# Editing a nanobody against an Oceanospirillales response regulator

A methionine, with its flexible, sulfur-containing side chain, sits among the helix and loop residues that form the site on this target, a response regulator from Oceanospirillales.

Target sequence: MATILLVDDDEQFRYTAKQMLQIDNYRVIEASQGKEAIKALESHHDIELVITDICMPEMDGTELIRSLKERYPSLPVLAISGGQRTLNSRFTLGSARMAGAEQTLTKPISLAKFREAVRESLARSALR

Starting nanobody: EVQLVESGGGLVQAGGSLRLSCVASGINIEDDLIAWYRQPPGNERDWVATIFDEYPLYADSVKGRFTVSRDNAKNTLYLQMNSLEPEDTATYYCWDFSYNIWGQGTLVTVSS

In silico complex, binder last:
């Protein structure tokens, strides 16, 4: 059973995404911001994937991704754009990939694409 | 344009039943995830029930009393609420995962 760290400041989205991941038989650890995410990684050495929103108010999600890749270079990161990609181009999916995200998703998020991206990101982690 | 419209709320005595509807437009609920939430007076919104891959999920507080279902032909999500308690008093909302949007809500009041 893979353990996923889910980082998003939108409580409703985060809770529902957690439920979906749990139905797909993943263990989920939540964080509402970047500092919580880092604390979770320090406390839970079995995290195999980080899912993070890049448009968070307290911390630039691209900065979080960069920090994670410096400390945990083999840990895959799936980045989600918060639906303002056209208005905030510097925080776009391109920026997330340059910071080290292995996969990126844009809201509105197809349920099928969300589940597939998680599965693929975990498959890449298992190969390392 | 994606819209969610809840209906079916009202005043009911404890032990009674209500059936809520959430009609979706602009999306196909068969290919999405729509959940029920509720906001008790003066409190934050709490998750109630979700259908995922035909698999219903419930908050512990409503398990056994509430049933979530959907009718794909009508693009509608339902919440059958039985054995209602005063603690179930809230505005009930449906929420869409893909677009992260809410309906306007429908008020349920359970009197003792």

Every structure and every change in binding described here is predicted, not measured. Residues are numbered sequentially along each chain, not by an antibody scheme.

The methionine is target Met20, which the starting binder meets with Leu33, Phe52 and Phe97, from its recognition loops CDR1, CDR2 and CDR3 respectively. Each variant is made from, and compared with, the best design so far, called the parent sequence.

1. Do T50S and L57F together weaken or strengthen the binder's grip on the target? They are predicted to weaken it. In the parent's CDR2, Thr50 only grazes target Gln19, while Leu57 rests against target Gln19 and Ile23. The variant cannot be placed reliably on the target. A rigid ring may fit poorly where leucine sat, but the effects of the two edits cannot be separated.

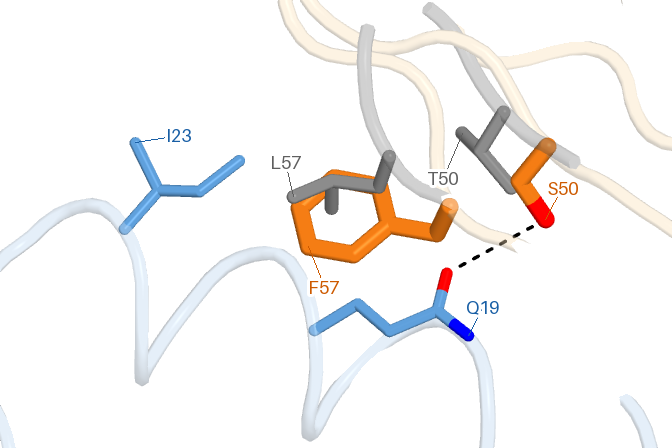
L57F and T50S are shown near target Gln19 and Ile23, with old side chains in gray, new ones in orange and target residues in blue. Only one of the repeated predictions is pictured each time, with dashes for its possible hydrogen bonds; the text goes by what most predictions agree on, which may be fewer bonds.

2. Does pairing T50S with S98F help or harm binding? It harms predicted binding. Binder Ser98, in CDR3, hydrogen-bonds to the backbone of target Ile109 through both its backbone and its side chain. Phenylalanine has no hydroxyl to offer, which is a plausible cost. However, the variant's position is uncertain, and the CDR2 edit T50S may also contribute.

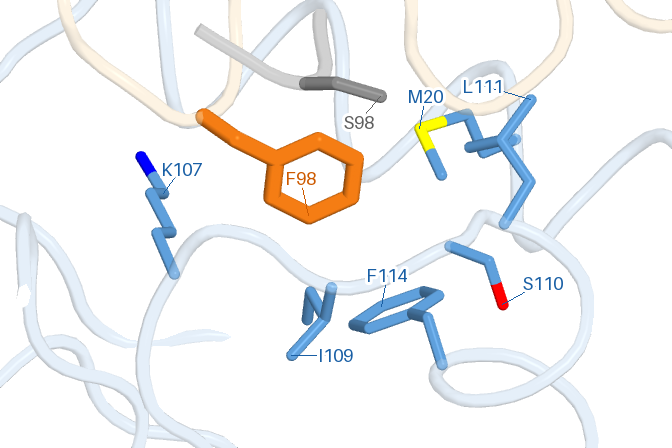
S98F is shown with the surrounding target residues, including Lys107, Ile109, Ser110 and Leu111.

3. Is there any binding benefit from L57S? None; it is a predicted liability. A small, polar serine replaces the CDR2 leucine that lies against target Gln19 and Ile23. No dependable model of the complex emerges, but this edit stands alone, so the loss of leucine's nonpolar surface is a reasonable explanation.

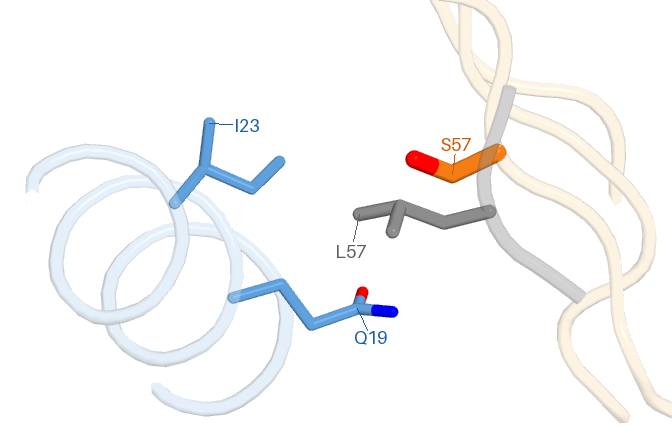
L57S is shown beside target Gln19 and Ile23.

4. Is complex formation favoured or disfavoured by D32I with Y99W? It is computed to be disfavoured. In the parent sequence, Asp32 of CDR1 just brushes target Leu111, and Tyr99 of CDR3 leans on target Pro108. Aromatic rings often pair well with proline, yet the larger ring and the added isoleucine leave the binder without a clear placement. Neither edit can be singled out.

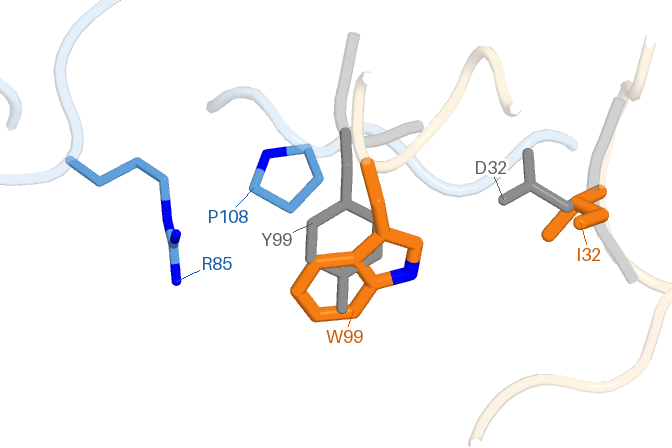
Y99W and D32I are shown with target Arg85 and Pro108.

5. True or false: Y55D with Y99H would cost the binder some of its binding? True, binding is predicted to fall. Binder Tyr55, in CDR2, covers target Ile23, and binder Tyr99 covers target Pro108. Smaller, more polar side chains may suit these nonpolar partners less well, although the modelled complex is too uncertain to show what either replacement does.

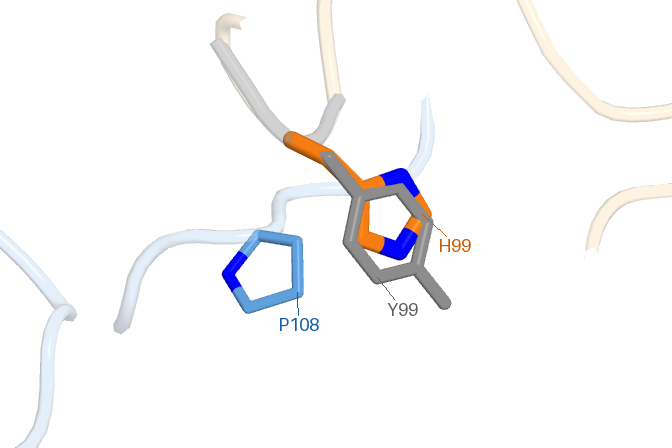
Y99H is shown next to target Pro108.

6. How does the D32V variant compare with the parent sequence in affinity? It matches the parent closely in predicted affinity and is not kept. Like aspartate, valine at this CDR1 position hardly reaches target Leu111. Elsewhere, binder Leu33 gains contact with target Leu111 and binder Phe97 with target Thr16, while hydrogen bonds to target Asp10 and Thr16 disappear, along with the backbone pairing to target Ile109. These changes may offset one another.

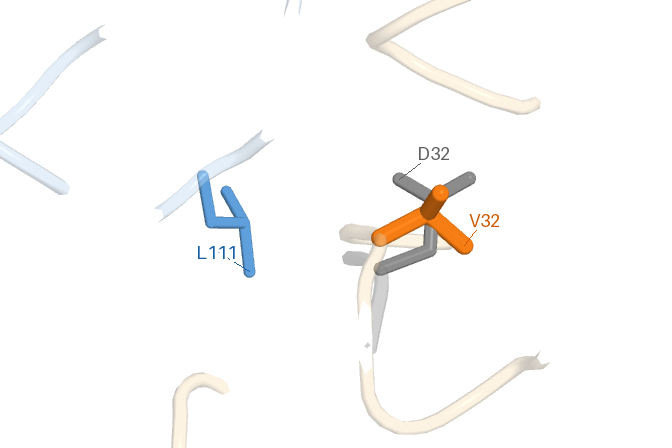
D32V is shown near target Leu111.

7. Does F52L weaken or strengthen the binder's grip? Neither; the modelled grip is essentially unchanged, and the parent sequence stays. Phe52, in CDR2, spans target Met20, Ile23, Leu111 and Arg115, whereas leucine keeps only Met20 and Ile23. Some packing is also lost elsewhere, and binder Asp53 comes near the like-charged target Asp24. The tolerance suggests that nonpolar contact with Met20 and Ile23 is this position's main job.

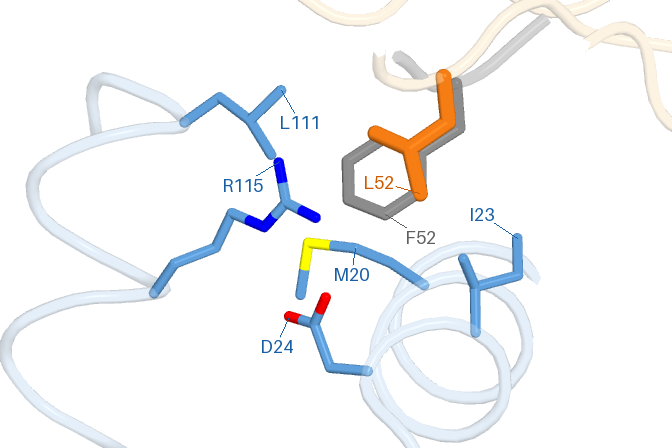
F52L is shown among target Met20, Ile23, Asp24, Leu111 and Arg115.

8. Put plainly, do D32E and F97Y together help or harm binding? They are expected to harm it. Binder Phe97, in CDR3, nestles among target Phe13, Met20, Ile109 and Phe114, while binder Asp32 is peripheral. Tyrosine's hydroxyl could be costly to bury in such oily surroundings. That remains an inference, since the variant has no trustworthy bound structure and neither edit is tried alone.

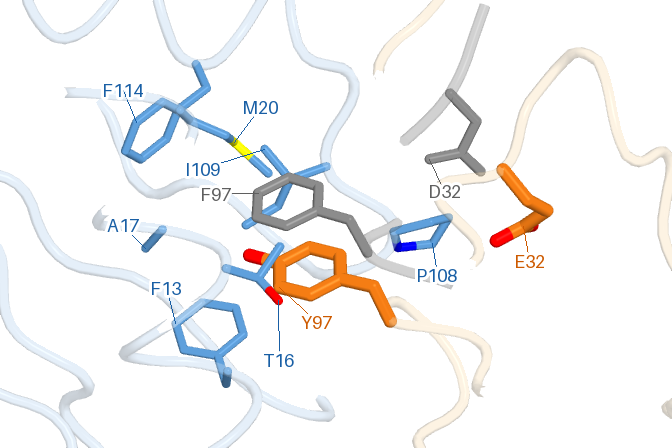
F97Y and D32E are shown with target residues including Phe13, Met20, Ile109 and Phe114.

9. Does any binding benefit come from T50I with F52N? None; the pair is a liability in the prediction. Both edits lie in CDR2, and their new contacts cannot be established. Because leucine is tolerated at position 52, asparagine's polarity beside target Met20 and Ile23 is a likely problem, though the bulkier isoleucine near target Gln19 could also matter.

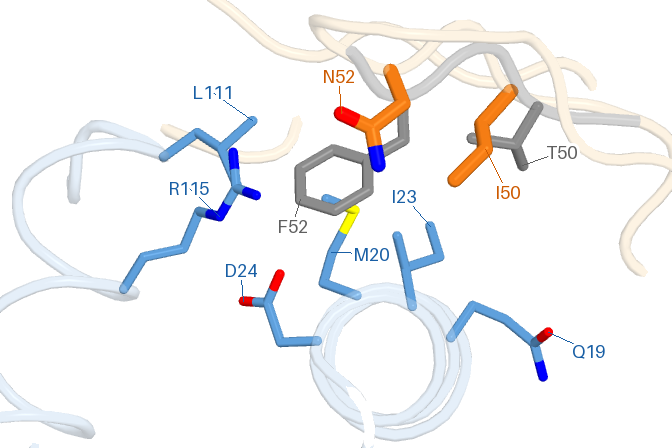
F52N and T50I are shown with target residues including Gln19, Met20 and Ile23.

10. Is complex formation favoured or disfavoured by N100T? It is predicted to be strongly favoured, and this variant becomes the parent sequence. Asn100, in CDR3, hydrogen-bonds to target Asp10; threonine instead settles against target Phe13. Binder Phe97 also gains contact with target Thr16, which loses its hydrogen bond to binder Tyr37. Threonine's methyl group suits an aromatic neighbour, and that packing may be worth more than a polar bond for which water competes.

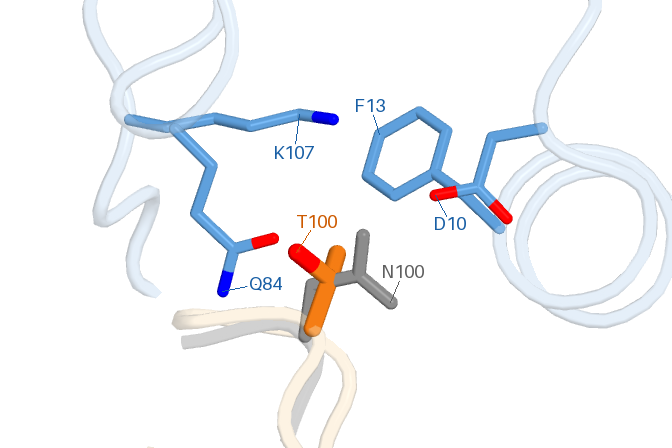
N100T is shown with target Asp10, Phe13, Gln84 and Lys107.

11. True or false: F52W with Y99L would cost the binder some of its binding? True, and the predicted loss is large. Tryptophan in CDR2 keeps the partners of Phe52 and adds target Asp24, while leucine in CDR3 still meets target Pro108. Neighbouring CDR3 residues even gain packing, so the contacts do not explain the result. Touching more of the target need not mean fitting it better.

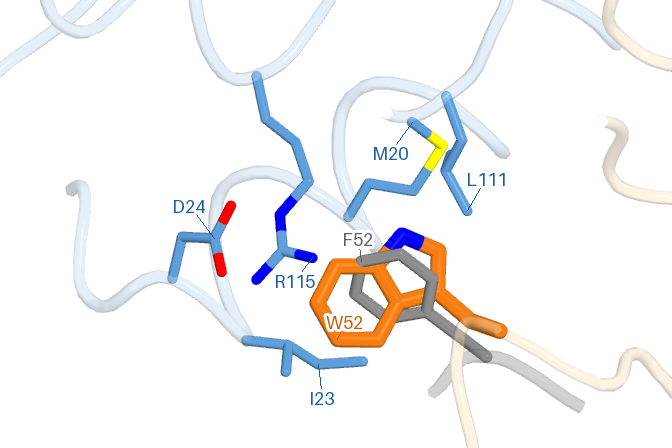
F52W is shown among target Met20, Ile23, Asp24, Leu111 and Arg115.

12. How does the affinity of the D53E variant compare with that of the parent sequence? The two are computed to match closely, so the edit is not carried forward. Glutamate lengthens this CDR2 side chain by a methylene group and preserves its salt bridge with target Arg115. Binder Leu57 slips away from target Ile23, with little apparent net effect.

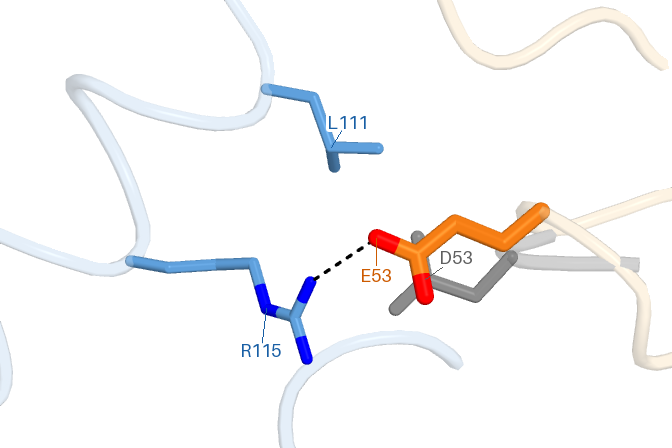
D53E is shown beside target Leu111 and Arg115.

13. Does F52R weaken or strengthen the grip on the target? It greatly weakens the predicted grip. The CDR2 arginine forms a salt bridge with target Asp24, hydrogen-bonds to the backbone of target Met20 and still touches Ile23 and Leu111. However, it gives up phenylalanine's packing against Met20 and brings positive charge close to target Arg115. Repulsion and the cost of burying a charge probably outweigh the new polar bonds.

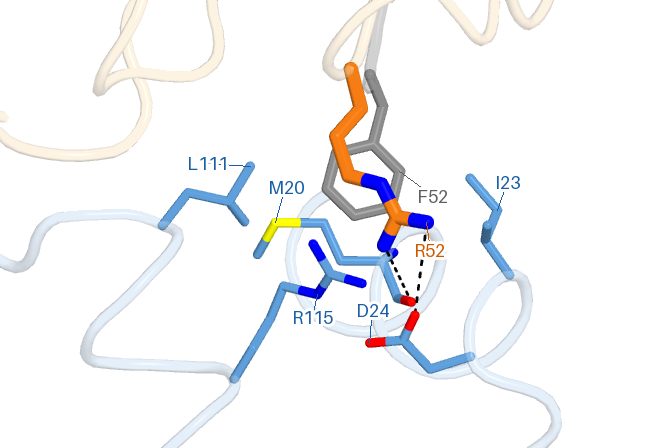
F52R is shown with target Met20, Ile23, Asp24, Leu111 and Arg115.

14. Does combining T50H with D53W help or harm binding? It harms modelled binding. Within CDR2, His50 now lies against target Gln19 and hydrogen-bonds to it, while Trp53 rests on target Arg115 without the former salt bridge. Binder Trp47 loses contact with target Gln19, and binder Leu57 with target Ile23. The missing charge pair may be responsible, but so may the disturbed packing.

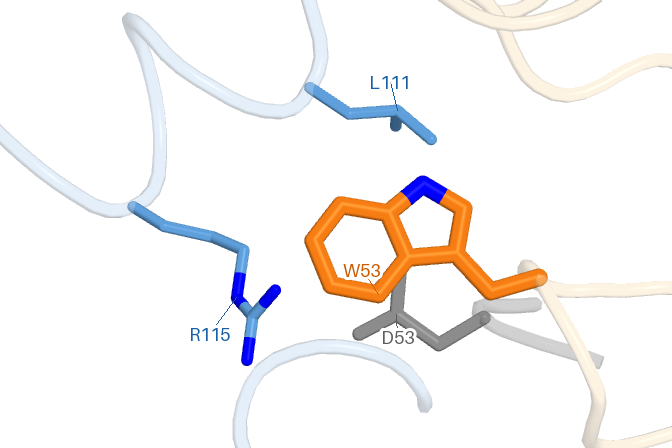
D53W is shown next to target Leu111 and Arg115.

15. Is there any binding benefit from L33V with D53E? Yes, a predicted benefit, and this variant becomes the parent sequence. Just before these edits, Leu33 of CDR1 contacts only target Thr16; the smaller valine meets Met20 and Leu111 as well. Binder Glu53 keeps the salt bridge to target Arg115 and also touches Leu111. Meanwhile, binder Phe52 trades target Leu111 and Arg115 for Thr16 and Gln19, and binder Leu57 leaves target Ile23. Since D53E alone is neutral, the gain likely comes from valine or from the combination.

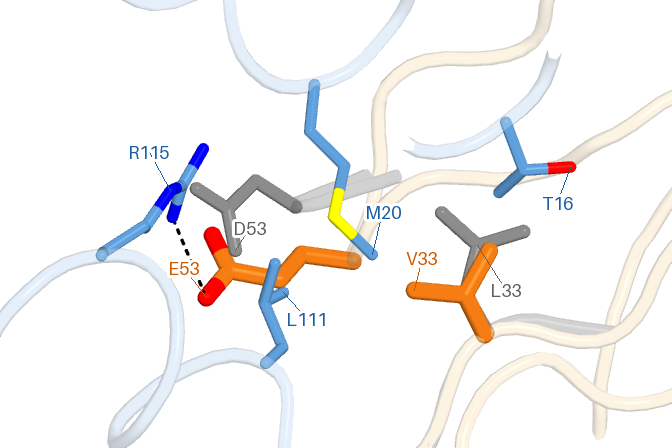
L33V and D53E are shown with target Thr16, Met20, Leu111 and Arg115.

16. Is complex formation favoured or disfavoured by I29V with Y55H? Neither; predicted formation is about the same, and the edits are not kept. Binder position 29, in CDR1, makes no lasting contact with the target as either residue. In CDR2, histidine rests on target Ile23 as tyrosine does, which suggests that a smaller ring can serve there.

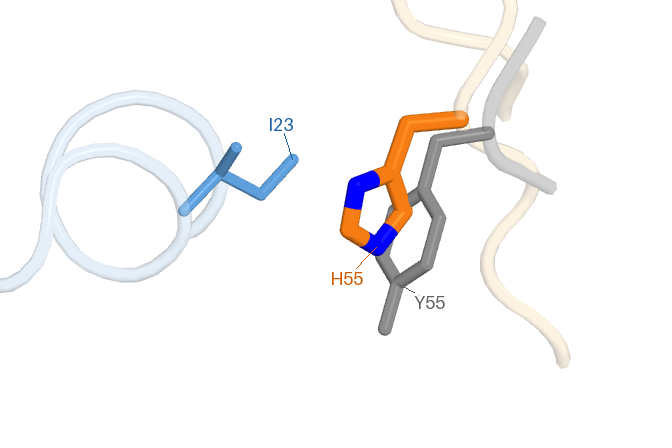
Y55H is shown beside target Ile23.

The best design overall is variant 15, which carries L33V, D53E and N100T. It is predicted to bind far better than the starting nanobody, and its interface is modelled with confidence.

Final sequence: EVQLVESGGGLVQAGGSLRLSCVASGINIEDDVIAWYRQPPGNERDWVATIFEEYPLYADSVKGRFTVSRDNAKNTLYLQMNSLEPEDTATYYCWDFSYTIWGQGTLVTVSS

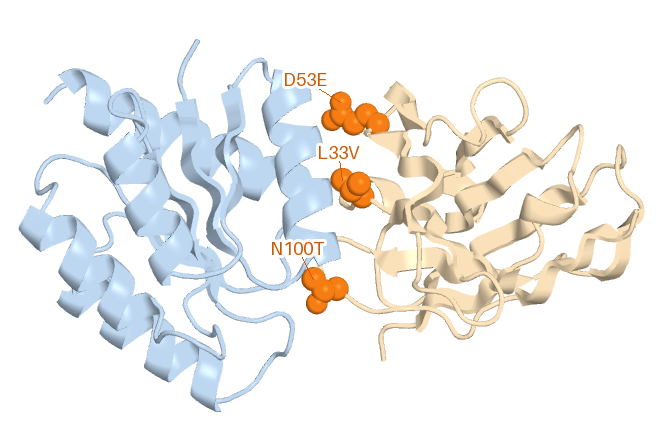
The whole final complex is shown with the target in pale blue, the binder in pale orange and the L33V, D53E and N100T side chains as orange spheres.

The predictions favour a binder that covers the target's nonpolar surface with well-fitted side chains. In CDR3, that means threonine at position 100 against target Phe13 and Lys107, the clearest single gain, and Phe97 among target Phe13, Met20 and Phe114. Binder Ser98 bonds to the backbone of target Ile109, and binder Tyr99 covers target Pro108. In CDR1, a compact valine at position 33 is favoured alongside Glu53, while the backbone of Asp31 pairs with that of target Leu111.

In CDR2, the predictions favour phenylalanine or leucine at position 52 over target Met20 and Ile23, an acidic residue at 53 facing target Arg115, a ring at 55 and leucine at 57. The binder's Tyr37, Trp47, Trp95 and Trp102 line the target helix from Gln12 to Gln19, though no variant tests them.

The clearest things to avoid are arginine at binder position 52 and serine at 57. Evidence from paired edits also argues, less firmly, against asparagine or tryptophan at 52, removing the acid at 53, adding a hydroxyl at 97, and the replacements tried for Ser98 and Tyr99.